Antibody design against a bacterial tetratricopeptide repeat protein

A phenylalanine stands out among the charged and small side chains of a helical surface on the target, a bacterial tetratricopeptide repeat protein. The binder is an antibody Fv directed at this surface. All structures and outcomes here are computed predictions, with no experimental check.

Target: MTAMIQSFDWEGTLEVCNEMLRDDPDHLGALEMLAKAQWLGGHYKEVIHTTNHLLRLNPHEPGYRYTRGMAYLSMGQLRRSADDLRMAFAQSKNSAFRAQVSCALDAVELWLAEEPASVARYGELAGLGQNSGSMTSLRVH

Starting design: VH: QVQLVQSGAEVKKPGASVKVSCKASGYTFTDFSAHWVRQAPGQGLEYMGWINRPGDVTNYAQKFQGRVTMTRDTSISTVYMEVRRLRSDDTAVYYCATRYGPDFVWGQGTLVTVSS VL: DIVMTQSPSSLSASVGDRVTITCRASQNVDKYVHWYQHEPGKAPKLLIYAASNLAGGVTSRFSGSGSGTDFTLTISTLQPEDFATYYCLQDNKYPFTFGGGTKVDIK

Predicted complex (target, then binder):
């Protein structure tokens, strides 16, 4: 567990995704990988734009709402984050996903209330965002 | 399928306190956050405050600061709201509510009557 | 606390009329105003969320518009079942705040 973790080459991933999107602008797999690469690169404004596109294609996919909600959170747009996270919870029956969404939403609500505990809770959400980088799909079953 | 069930009606004298409970059922062991809203006779809806899901943070509307305390017992999925130093104008139906999507799930309401 | 000023406080209208209710926020609340229908003894019913989105199961006679500080609920063709009190709610900032309500009497 102490091996050096090489930086993810999100720039190379962006290039591949953009090439695929030239051929098929609505390619779901490419858009999902693009959003993930943008997230790992810290480009949260672009994550929002890409998830907006995904939501036009599949408006009831709770994973896209979660991803956009987390991007809003990272940009400090707390109310928009809460709106997306509440919808993600309501649109899914998956208990593990709902628990993940609830944990994120709890922290957003603390921050909206301007409570001192929100800083510690936000740190936990940042850790959750790091863990999501191992997923290959943004969709929830 | 979430249901919130509140404790029964109470009659109190001015200066006393009242503690209303709100219990969640139908949840799959997930704690819930609670919002409290009241409506006095002939008046509109009035937001009182909120307790977070873990129960360690509260936020109260300015009108209720210093008189209202919200707590929870997670072992029985229950939230409590206490109003101290009751006045006759605290006579109202008190509702608990929790978020579900863009909406709230509401309790049935608890009438608290404050009279001499 | 953000003040939500709702008008009118009451109105009377005939079945079939177009009804318009307004809310003004004391500061910018983006689009985070929601409209509820309420009858005494029942839970409030969500009609419109985030200014303009129709809640699930709500008839399209109801619509909402606005952003920032000025918001409107419209009932396009008033029906007998629309006799109720209507409230706006902002949840952009804690504590949340309701408008004073609009009682709609059908005459």
């Amino acid at each position: 567990m102490t091996a050096m973790i090489q930086s993810f080459d999100w720039e190379g991933t962006l290039e591949v995704c953009n090439e695929m999107l030239r051929d098929d602008p609505d390619h779901l797999g490419a858009l999902e990988m693009l959003a993930k690469a943008q997230w790992l690169g810290g480009h949260y404004k672009e994550v929002i734009h890409t998830t907006n596109h995904l939501l036009r294609l599949n408006p009831h996919e709770p994973g896209y709402r979660y991803t956009r909600g987390m991007a809003y959170l990272s940009m400090g747009q707390l109310r928009r984050s809460a709106d997306d996270l509440r919808m993600a919870f309501a649109q899914s029956k998956n208990s593990a996903f709902r628990a993940q969404v609830s944990c994120a939403l709890d922290a957003v609500e603390l921050w909206l209330a301007e409570e001192p505990a929100s800083v510690a809770r936000y740190g936990e959400l940042a850790g959750l965002g790091q863990n999501s980088g191992s997923m290959t799909s943004l969709r929830v079953h | 399928q979430v249901q919130l069930v509140q404790s029964g009606a109470e009659v109190k004298k001015p200066g006393a306190s009242v503690k209303v409970s709100c219990k969640a059922s139908g949840y799959t062991f997930t704690d819930f956050s609670a919002h409290w809203v009241r409506q006095a006779p002939g008046q509109g809806l009035e937001y009182m405050g909120w307790i977070n899901r873990p129960g360690d943070v509260t936020n109260y509307a300015q009108k209720f600061q210093g008189r209202v305390t919200m707590t929870r017992d997670t072992s029985i999925s229950t939230v409590y709201m206490e109003v101290r130093r009751l006045r006759s104008d605290d006579t109202a139906v008190y509702y608990c509510a929790t978020r579900y999507g863009p909406d709230f799930v509401w309790g049935q309401g608890t009438l608290v009557t404050v009279s001499s | 606390d953000i003040v939500m000023t709702q008008s009118p406080s009451s109105l009377s209208a005939s079945v079939g009329d177009r009804v318009t209710i307004t809310c003004r926020a004391s500061q910018n609340v983006d689009k985070y105003v929601h409209w509820y229908q309420h009858e005494p003894g029942k839970a409030p019913k969500l009609l419109i969320y985030a200014a303009s989105n129709l809640a699930g199961g709500v008839t399209s006679r109801f619509s909402g518009s606005g952003s920032g500080t000025d918001f409107t609920l419209t009932i396009s063709t008033l029906q007998p079942e629309d006799f109720a009190t209507y409230y706006c709610l902002q949840d952009n900032k804690y504590p949340f705040t309701f408008g004073g309500g609009t009682k709609v009497d059908i005459k």

The prefixes H: and L: mark the binder's heavy and light chains, and unprefixed residues belong to the target. Numbering runs sequentially along each chain and follows no antibody scheme.

In the starting model, CDR-H3 lies against Arg86, Met87 and Phe89 and hydrogen bonds to Arg98. CDR-H2 covers Asp106, Glu109, Leu110, Ala113 and Glu115, while the light chain meets Arg79, Glu109 and Ala113. Each candidate is made from the best design so far, called the baseline, and compared with it.

1. Within the binder, lysine in place of H:Thr58 and leucine in place of L:Asp30 are predicted to decrease affinity for the target. H:Thr58, in CDR-H2, only grazes Glu115, and L:Asp30, in CDR-L1, has no lasting contact. The candidate cannot be placed on the target with confidence. Losing an acid near the basic Arg79 region might matter, but such marginal contacts do not explain the result. The starting design remains the baseline.

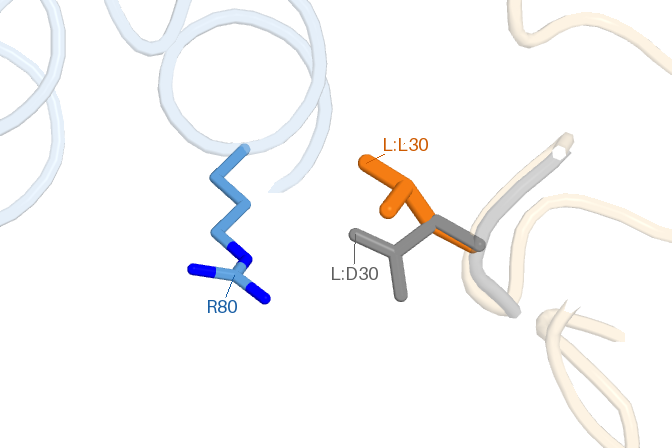
Leucine in place of L:Asp30 near Arg80, with the candidate overlaid on the earlier pose, the old side chain gray, the new one orange and target residues blue. In every panel, a dashed line is a polar contact in that particular model; the text goes by what most predictions agree on, which may be fewer bonds.

2. Versus the baseline, a candidate with methionine in place of H:Arg99 and aspartate in place of L:Tyr32 is predicted to bind worse. H:Arg99, in CDR-H3, rests against Arg86 with its charge close to both that residue and Arg79. L:Tyr32, in CDR-L1, lies against Arg79. Removing a like charge and adding an acid looks favorable on paper, yet no reliable pose emerges. The short aspartate may be a poor substitute for a ring that covers an arginine. Neither replacement is kept.

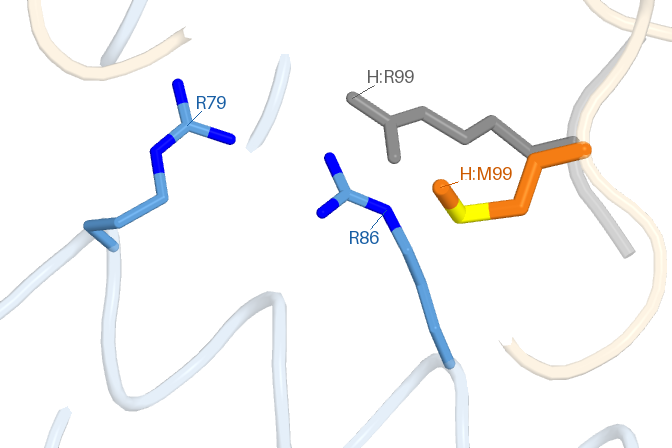
Methionine in place of H:Arg99 near Arg79 and Arg86, with the candidate overlaid on the earlier pose.

3. Given serine in place of H:Asp56, the candidate is expected to fall short of the baseline in binding the target. This CDR-H2 aspartate has no consistent contact, yet replacing it alone leaves the pose uncertain. The contacts offer no explanation, though an effect on the shape or charge of the loop is possible. The aspartate stays.

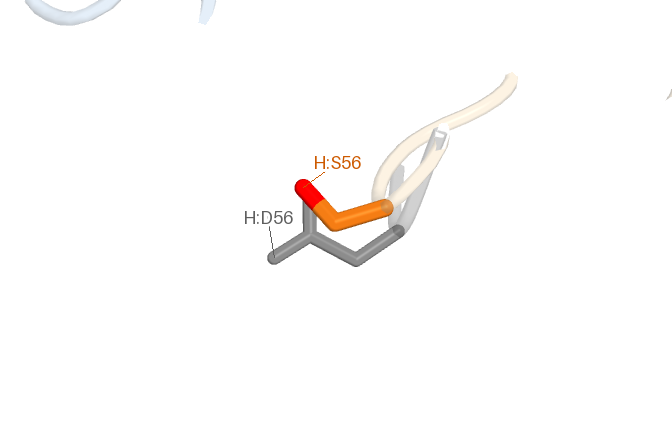
Serine in place of H:Asp56, with no target residue close enough to show.

4. In CDR-H3 and CDR-L1, glutamine in place of H:Arg99 and aspartate in place of L:Tyr32 weaken predicted binding. The original side chains lie against Arg86 and Arg79 respectively, and without them the binder finds no clear position. Polar glutamine gives the same verdict as hydrophobic methionine, but both come with L:Asp32, so the cost could lie at either position. The baseline is unchanged.

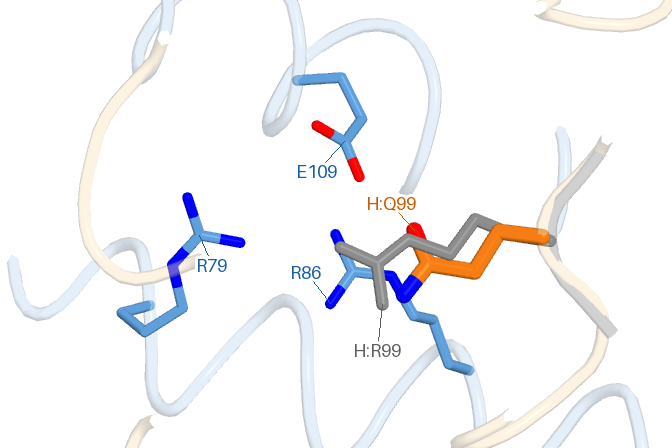
Glutamine in place of H:Arg99 with Arg79, Arg86 and Glu109, the candidate overlaid on the earlier pose.

5. The candidate with threonine in place of H:Val57 and phenylalanine in place of L:Tyr94 is built from the baseline. Toward the target, it is the weaker binder in prediction. H:Val57, in CDR-H2, contacts Leu110 and Glu115, while L:Tyr94, in CDR-L3, sits against Ala113 and hydrogen bonds to Glu109. The new pose is unresolved. Threonine brings a hydroxyl to a partly hydrophobic contact, and phenylalanine lacks the hydroxyl that can pair with glutamate. Either could be costly, and both are dropped.

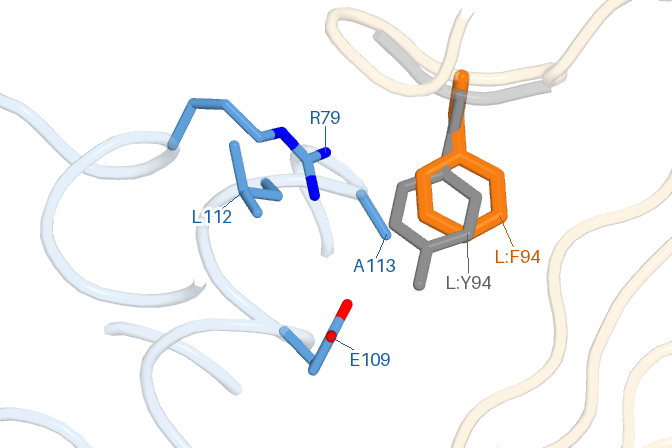
Phenylalanine in place of L:Tyr94 with Arg79, Glu109, Leu112 and Ala113, the candidate overlaid on the earlier pose.

6. Lysine in place of H:Tyr100, together with valine in place of H:Pro102, decreases the binder's predicted affinity. In the baseline's CDR-H3, the tyrosine lies against Phe89 and hydrogen bonds to Arg98, and the proline meets Met87. No dependable pose is found for the candidate. Lysine would trade an aromatic contact for a positive charge near Arg98, and valine may loosen the loop. The pair is not kept.

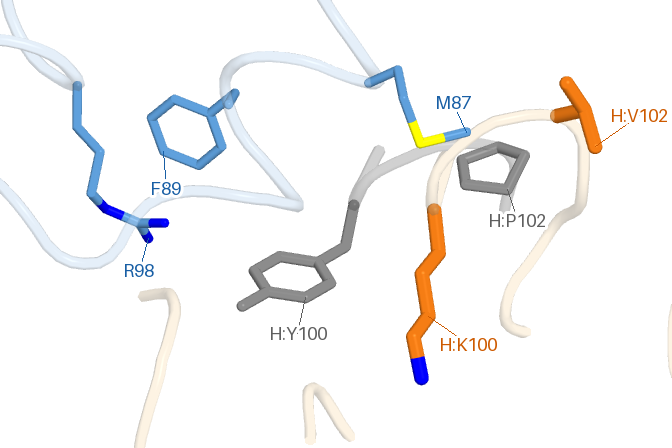
Lysine in place of H:Tyr100 and valine in place of H:Pro102, with Met87, Phe89 and Arg98.

7. Versus the baseline, histidine in place of L:Tyr49 is predicted to bind better. This framework tyrosine only brushes Met87, and the histidine has no regular contact at all. Elsewhere, H:Asp31 in CDR-H1 comes to rest against Phe89. The gain belongs to this single replacement but appears indirect, perhaps because a smaller ring lets the Fv settle differently. This candidate becomes the baseline.

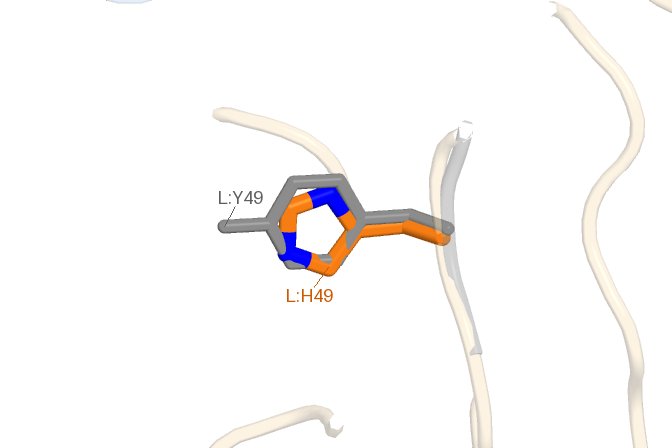
Histidine in place of L:Tyr49, with the old binder overlaid on the new pose and no target residue close enough to show.

8. Given glutamate in place of L:Asn92, the candidate is expected to bind less well than the baseline. This CDR-L3 position makes a backbone hydrogen bond to Arg79. Glutamate could in principle preserve that bond and add a salt bridge, but the pose becomes uncertain, and the contacts do not show why. An opposite charge nearby is evidently no guarantee of a gain. The asparagine stays.

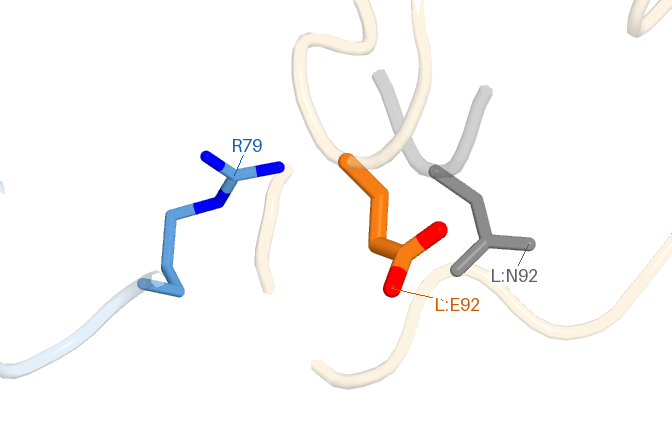
Glutamate in place of L:Asn92, with Arg79.

9. In CDR-H1 and CDR-H3, leucine in place of H:Asp31 and glutamine in place of H:Arg99 greatly weaken predicted binding. The baseline has H:Asp31 against Phe89 and H:Arg99 against Arg86, whereas the candidate has no trustworthy placement. Leucine might seem the more natural neighbor for a phenylalanine, but any benefit is hidden. Removing H:Arg99 now accompanies a loss even with L:Tyr32 intact, which suggests, without isolating it, that the arginine is useful despite its charge. Both replacements are dropped.

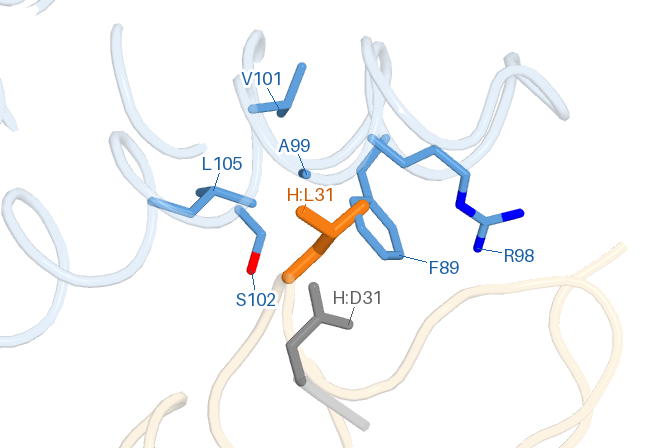
Leucine in place of H:Asp31 with target residues including Phe89, Arg98 and Leu105, the candidate overlaid on the earlier pose.

10. The candidate with valine in place of H:Tyr100 and arginine in place of L:Tyr94 is modelled as a far weaker binder than the baseline. In the current pose, H:Tyr100 contacts Ala90, and L:Tyr94 covers Leu112 and Ala113. With both rings gone, the pose is undetermined. Valine has less reach, and arginine, although it could pair with Glu109, probably suits the nonpolar patch poorly. The baseline holds.

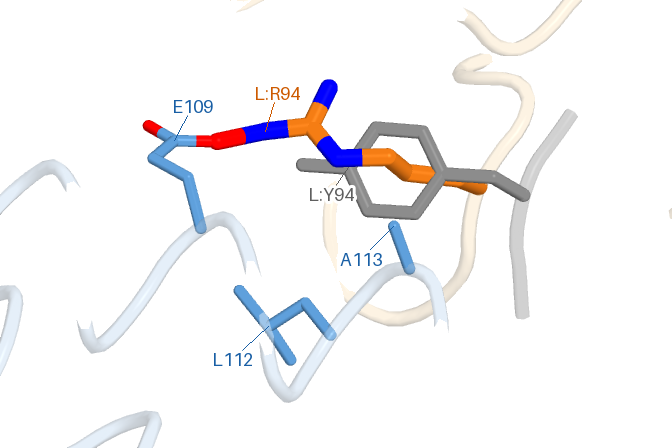
Arginine in place of L:Tyr94, with Glu109, Leu112 and Ala113.

11. Within the binder, serine in place of H:Asp31 and tyrosine in place of H:Arg53 sharply decrease predicted affinity. H:Asp31 touches Phe89, while H:Arg53, in CDR-H2, lies along Leu105 and forms a salt bridge with Glu109. The candidate yields no convincing pose. Tyrosine cannot supply the charge for that bridge, which is a plausible cause, though the serine may contribute. Neither is carried forward.

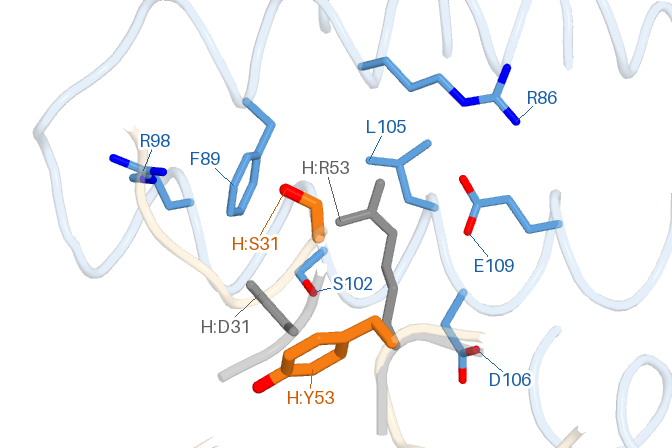
Tyrosine in place of H:Arg53 and serine in place of H:Asp31 with target residues including Phe89, Leu105, Asp106 and Glu109, the candidate overlaid on the earlier pose.

12. Versus the baseline, phenylalanine in place of H:Tyr100 with isoleucine in place of L:Lys31 is predicted to bind better. The ring at H:100 contacts Ala90 with or without its hydroxyl, and neither side chain at L:31, in CDR-L1, makes a stable contact. H:Arg99 ends up near Arg79 again, and L:Asn92 loses its backbone hydrogen bond to that residue. A plain ring may suit the nonpolar Ala90, or removing a lysine may help on an arginine-rich surface. The two cannot be separated, and both enter the baseline.

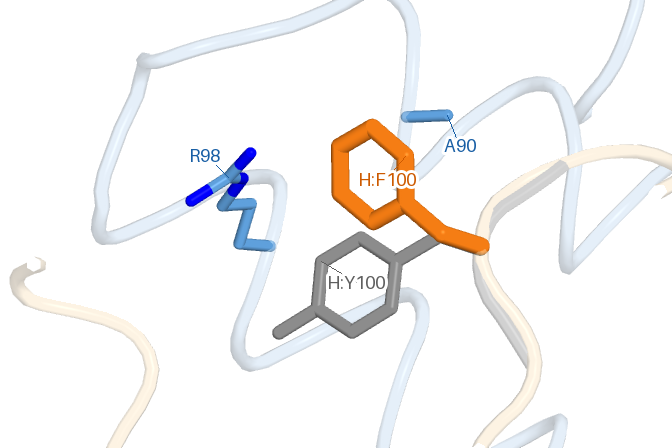
Phenylalanine in place of H:Tyr100 with Ala90 and Arg98, the old binder overlaid on the new pose.

13. Given tyrosine in place of H:Arg53 and histidine in place of L:Tyr32, the candidate is expected to fall short of the baseline. In the baseline, H:Arg53 lies against Ser102 and forms a salt bridge with Asp106, and L:Tyr32 covers Arg79. The candidate adopts a different pose, in which H:Tyr53 just reaches Arg56, and L:His32 contacts Ser137 and hydrogen bonds to Arg139. The move suggests that one or both original residues help hold the Fv at its site, and both are retained.

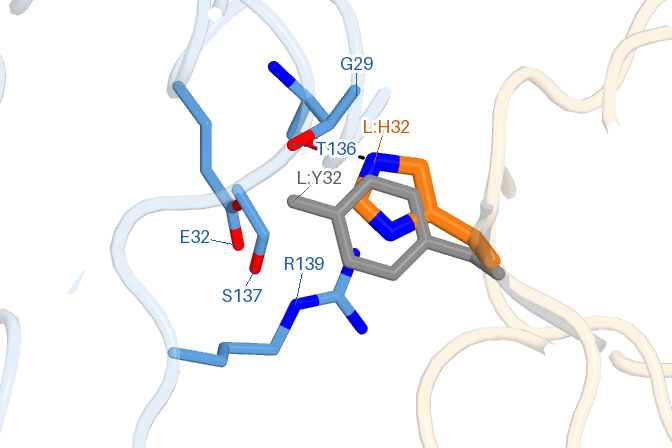
Histidine in place of L:Tyr32 with target residues including Ser137 and Arg139, the old binder overlaid on the new pose.

14. In CDR-H1 and CDR-L3, valine in place of H:Phe29 and serine in place of L:Tyr94 greatly weaken predicted binding. H:Phe29 contacts Phe89 in this baseline, and L:Tyr94 hydrogen bonds to Glu109 while covering Leu112 and Ala113. The candidate's position cannot be established. Serine keeps a hydroxyl but lacks the ring's reach and surface, so it probably does neither job. The valine's share is unknown, and the pair is discarded.

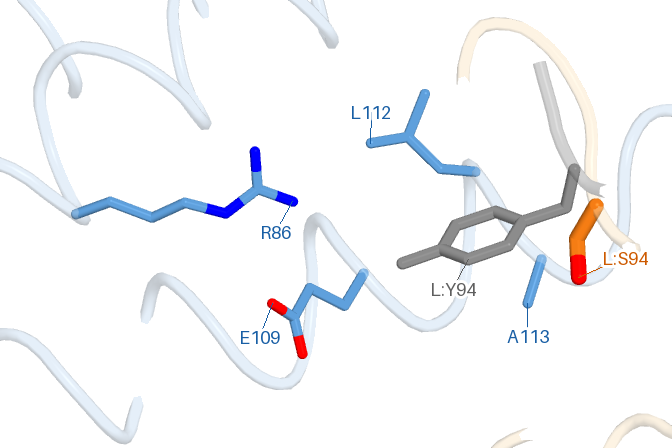
Serine in place of L:Tyr94, with Arg86, Glu109, Leu112 and Ala113.

15. The candidate with tyrosine in place of H:Phe100 and glutamate in place of L:Tyr32 is the weaker binder in prediction. The restored tyrosine still meets Ala90, and the glutamate lies against Arg79 without forming a salt bridge. The pose shifts, and L:Asn92 regains its backbone bond to Arg79, but both H:Trp50 and L:Tyr94 lose hold of Glu109. Those losses may outweigh the recovered bond. The baseline stays as it is.

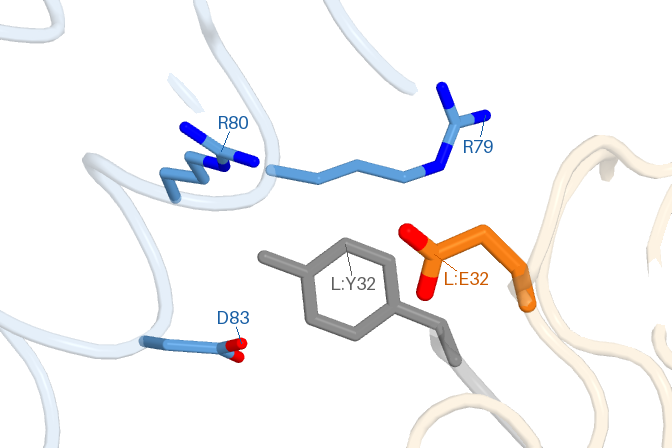
Glutamate in place of L:Tyr32, with Arg79, Arg80 and Asp83.

16. Within the binder, asparagine in place of H:Phe29 and alanine in place of L:Val33 are predicted to increase affinity. H:Asn29 gives up the contact with Phe89, and neither side chain at L:33, in CDR-L1, engages the target consistently. The contacts do not account for the gain, which may come from changes in loop shape. A ring at H:29 thus appears dispensable, pointing toward L:Ser94 as the likelier problem in candidate 14. Both replacements are kept.

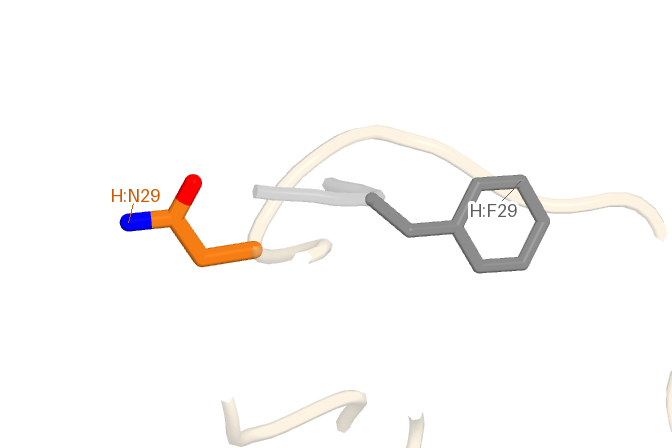
Asparagine in place of H:Phe29, with the old binder overlaid on the new pose and no target residue close enough to show.

Candidate 16 is the best design overall and is predicted to bind far better than the start, although its modelled interface is only moderately confident. It carries H:Asn29, H:Phe100, L:Ile31, L:Ala33 and L:His49, of which only H:Phe100 makes steady contact with the target.

Final design: VH: QVQLVQSGAEVKKPGASVKVSCKASGYTNTDFSAHWVRQAPGQGLEYMGWINRPGDVTNYAQKFQGRVTMTRDTSISTVYMEVRRLRSDDTAVYYCATRFGPDFVWGQGTLVTVSS VL: DIVMTQSPSSLSASVGDRVTITCRASQNVDIYAHWYQHEPGKAPKLLIHAASNLAGGVTSRFSGSGSGTDFTLTISTLQPEDFATYYCLQDNKYPFTFGGGTKVDIK

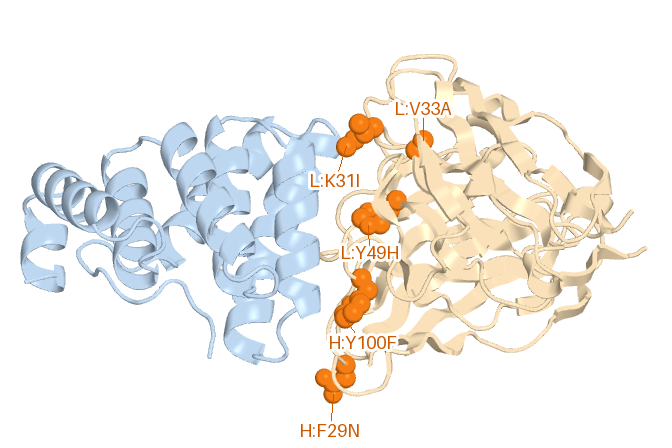
The whole final complex, with the target pale blue, the binder pale orange and side chains that differ from the start as orange spheres.

The predictions favor a binder that covers the target's nonpolar patches with rings and pairs selectively with its charges. In the middle of the site, H:Phe100 lies on Phe89 and Ala90, H:Pro102 meets Met87, and H:Arg99 rests against Arg86 despite the like charge. On the acidic side, H:Arg53 supplies a long, positive side chain for Asp106, with H:Pro54 alongside. H:Trp50 covers Glu109 and Ala113, H:Val57 gives Leu110 a hydrophobic partner, and L:Tyr94 offers a hydroxyl to Glu109. At the other end, L:Asp91 holds Arg79 through a salt bridge and a backbone hydrogen bond, while L:Tyr32 lies against that arginine and hydrogen bonds to Asp83.

The predictions argue against replacing L:Tyr32, L:Tyr94, H:Arg53 or H:Arg99, and against giving up the ring at H:100, though all that evidence comes from paired replacements. Serine at H:56 and glutamate at L:92 are each unfavorable alone, and none of the candidates that add an acid near Arg79 improves. The favored route is to preserve the core contacts and adjust the residues around them, as with histidine at L:49.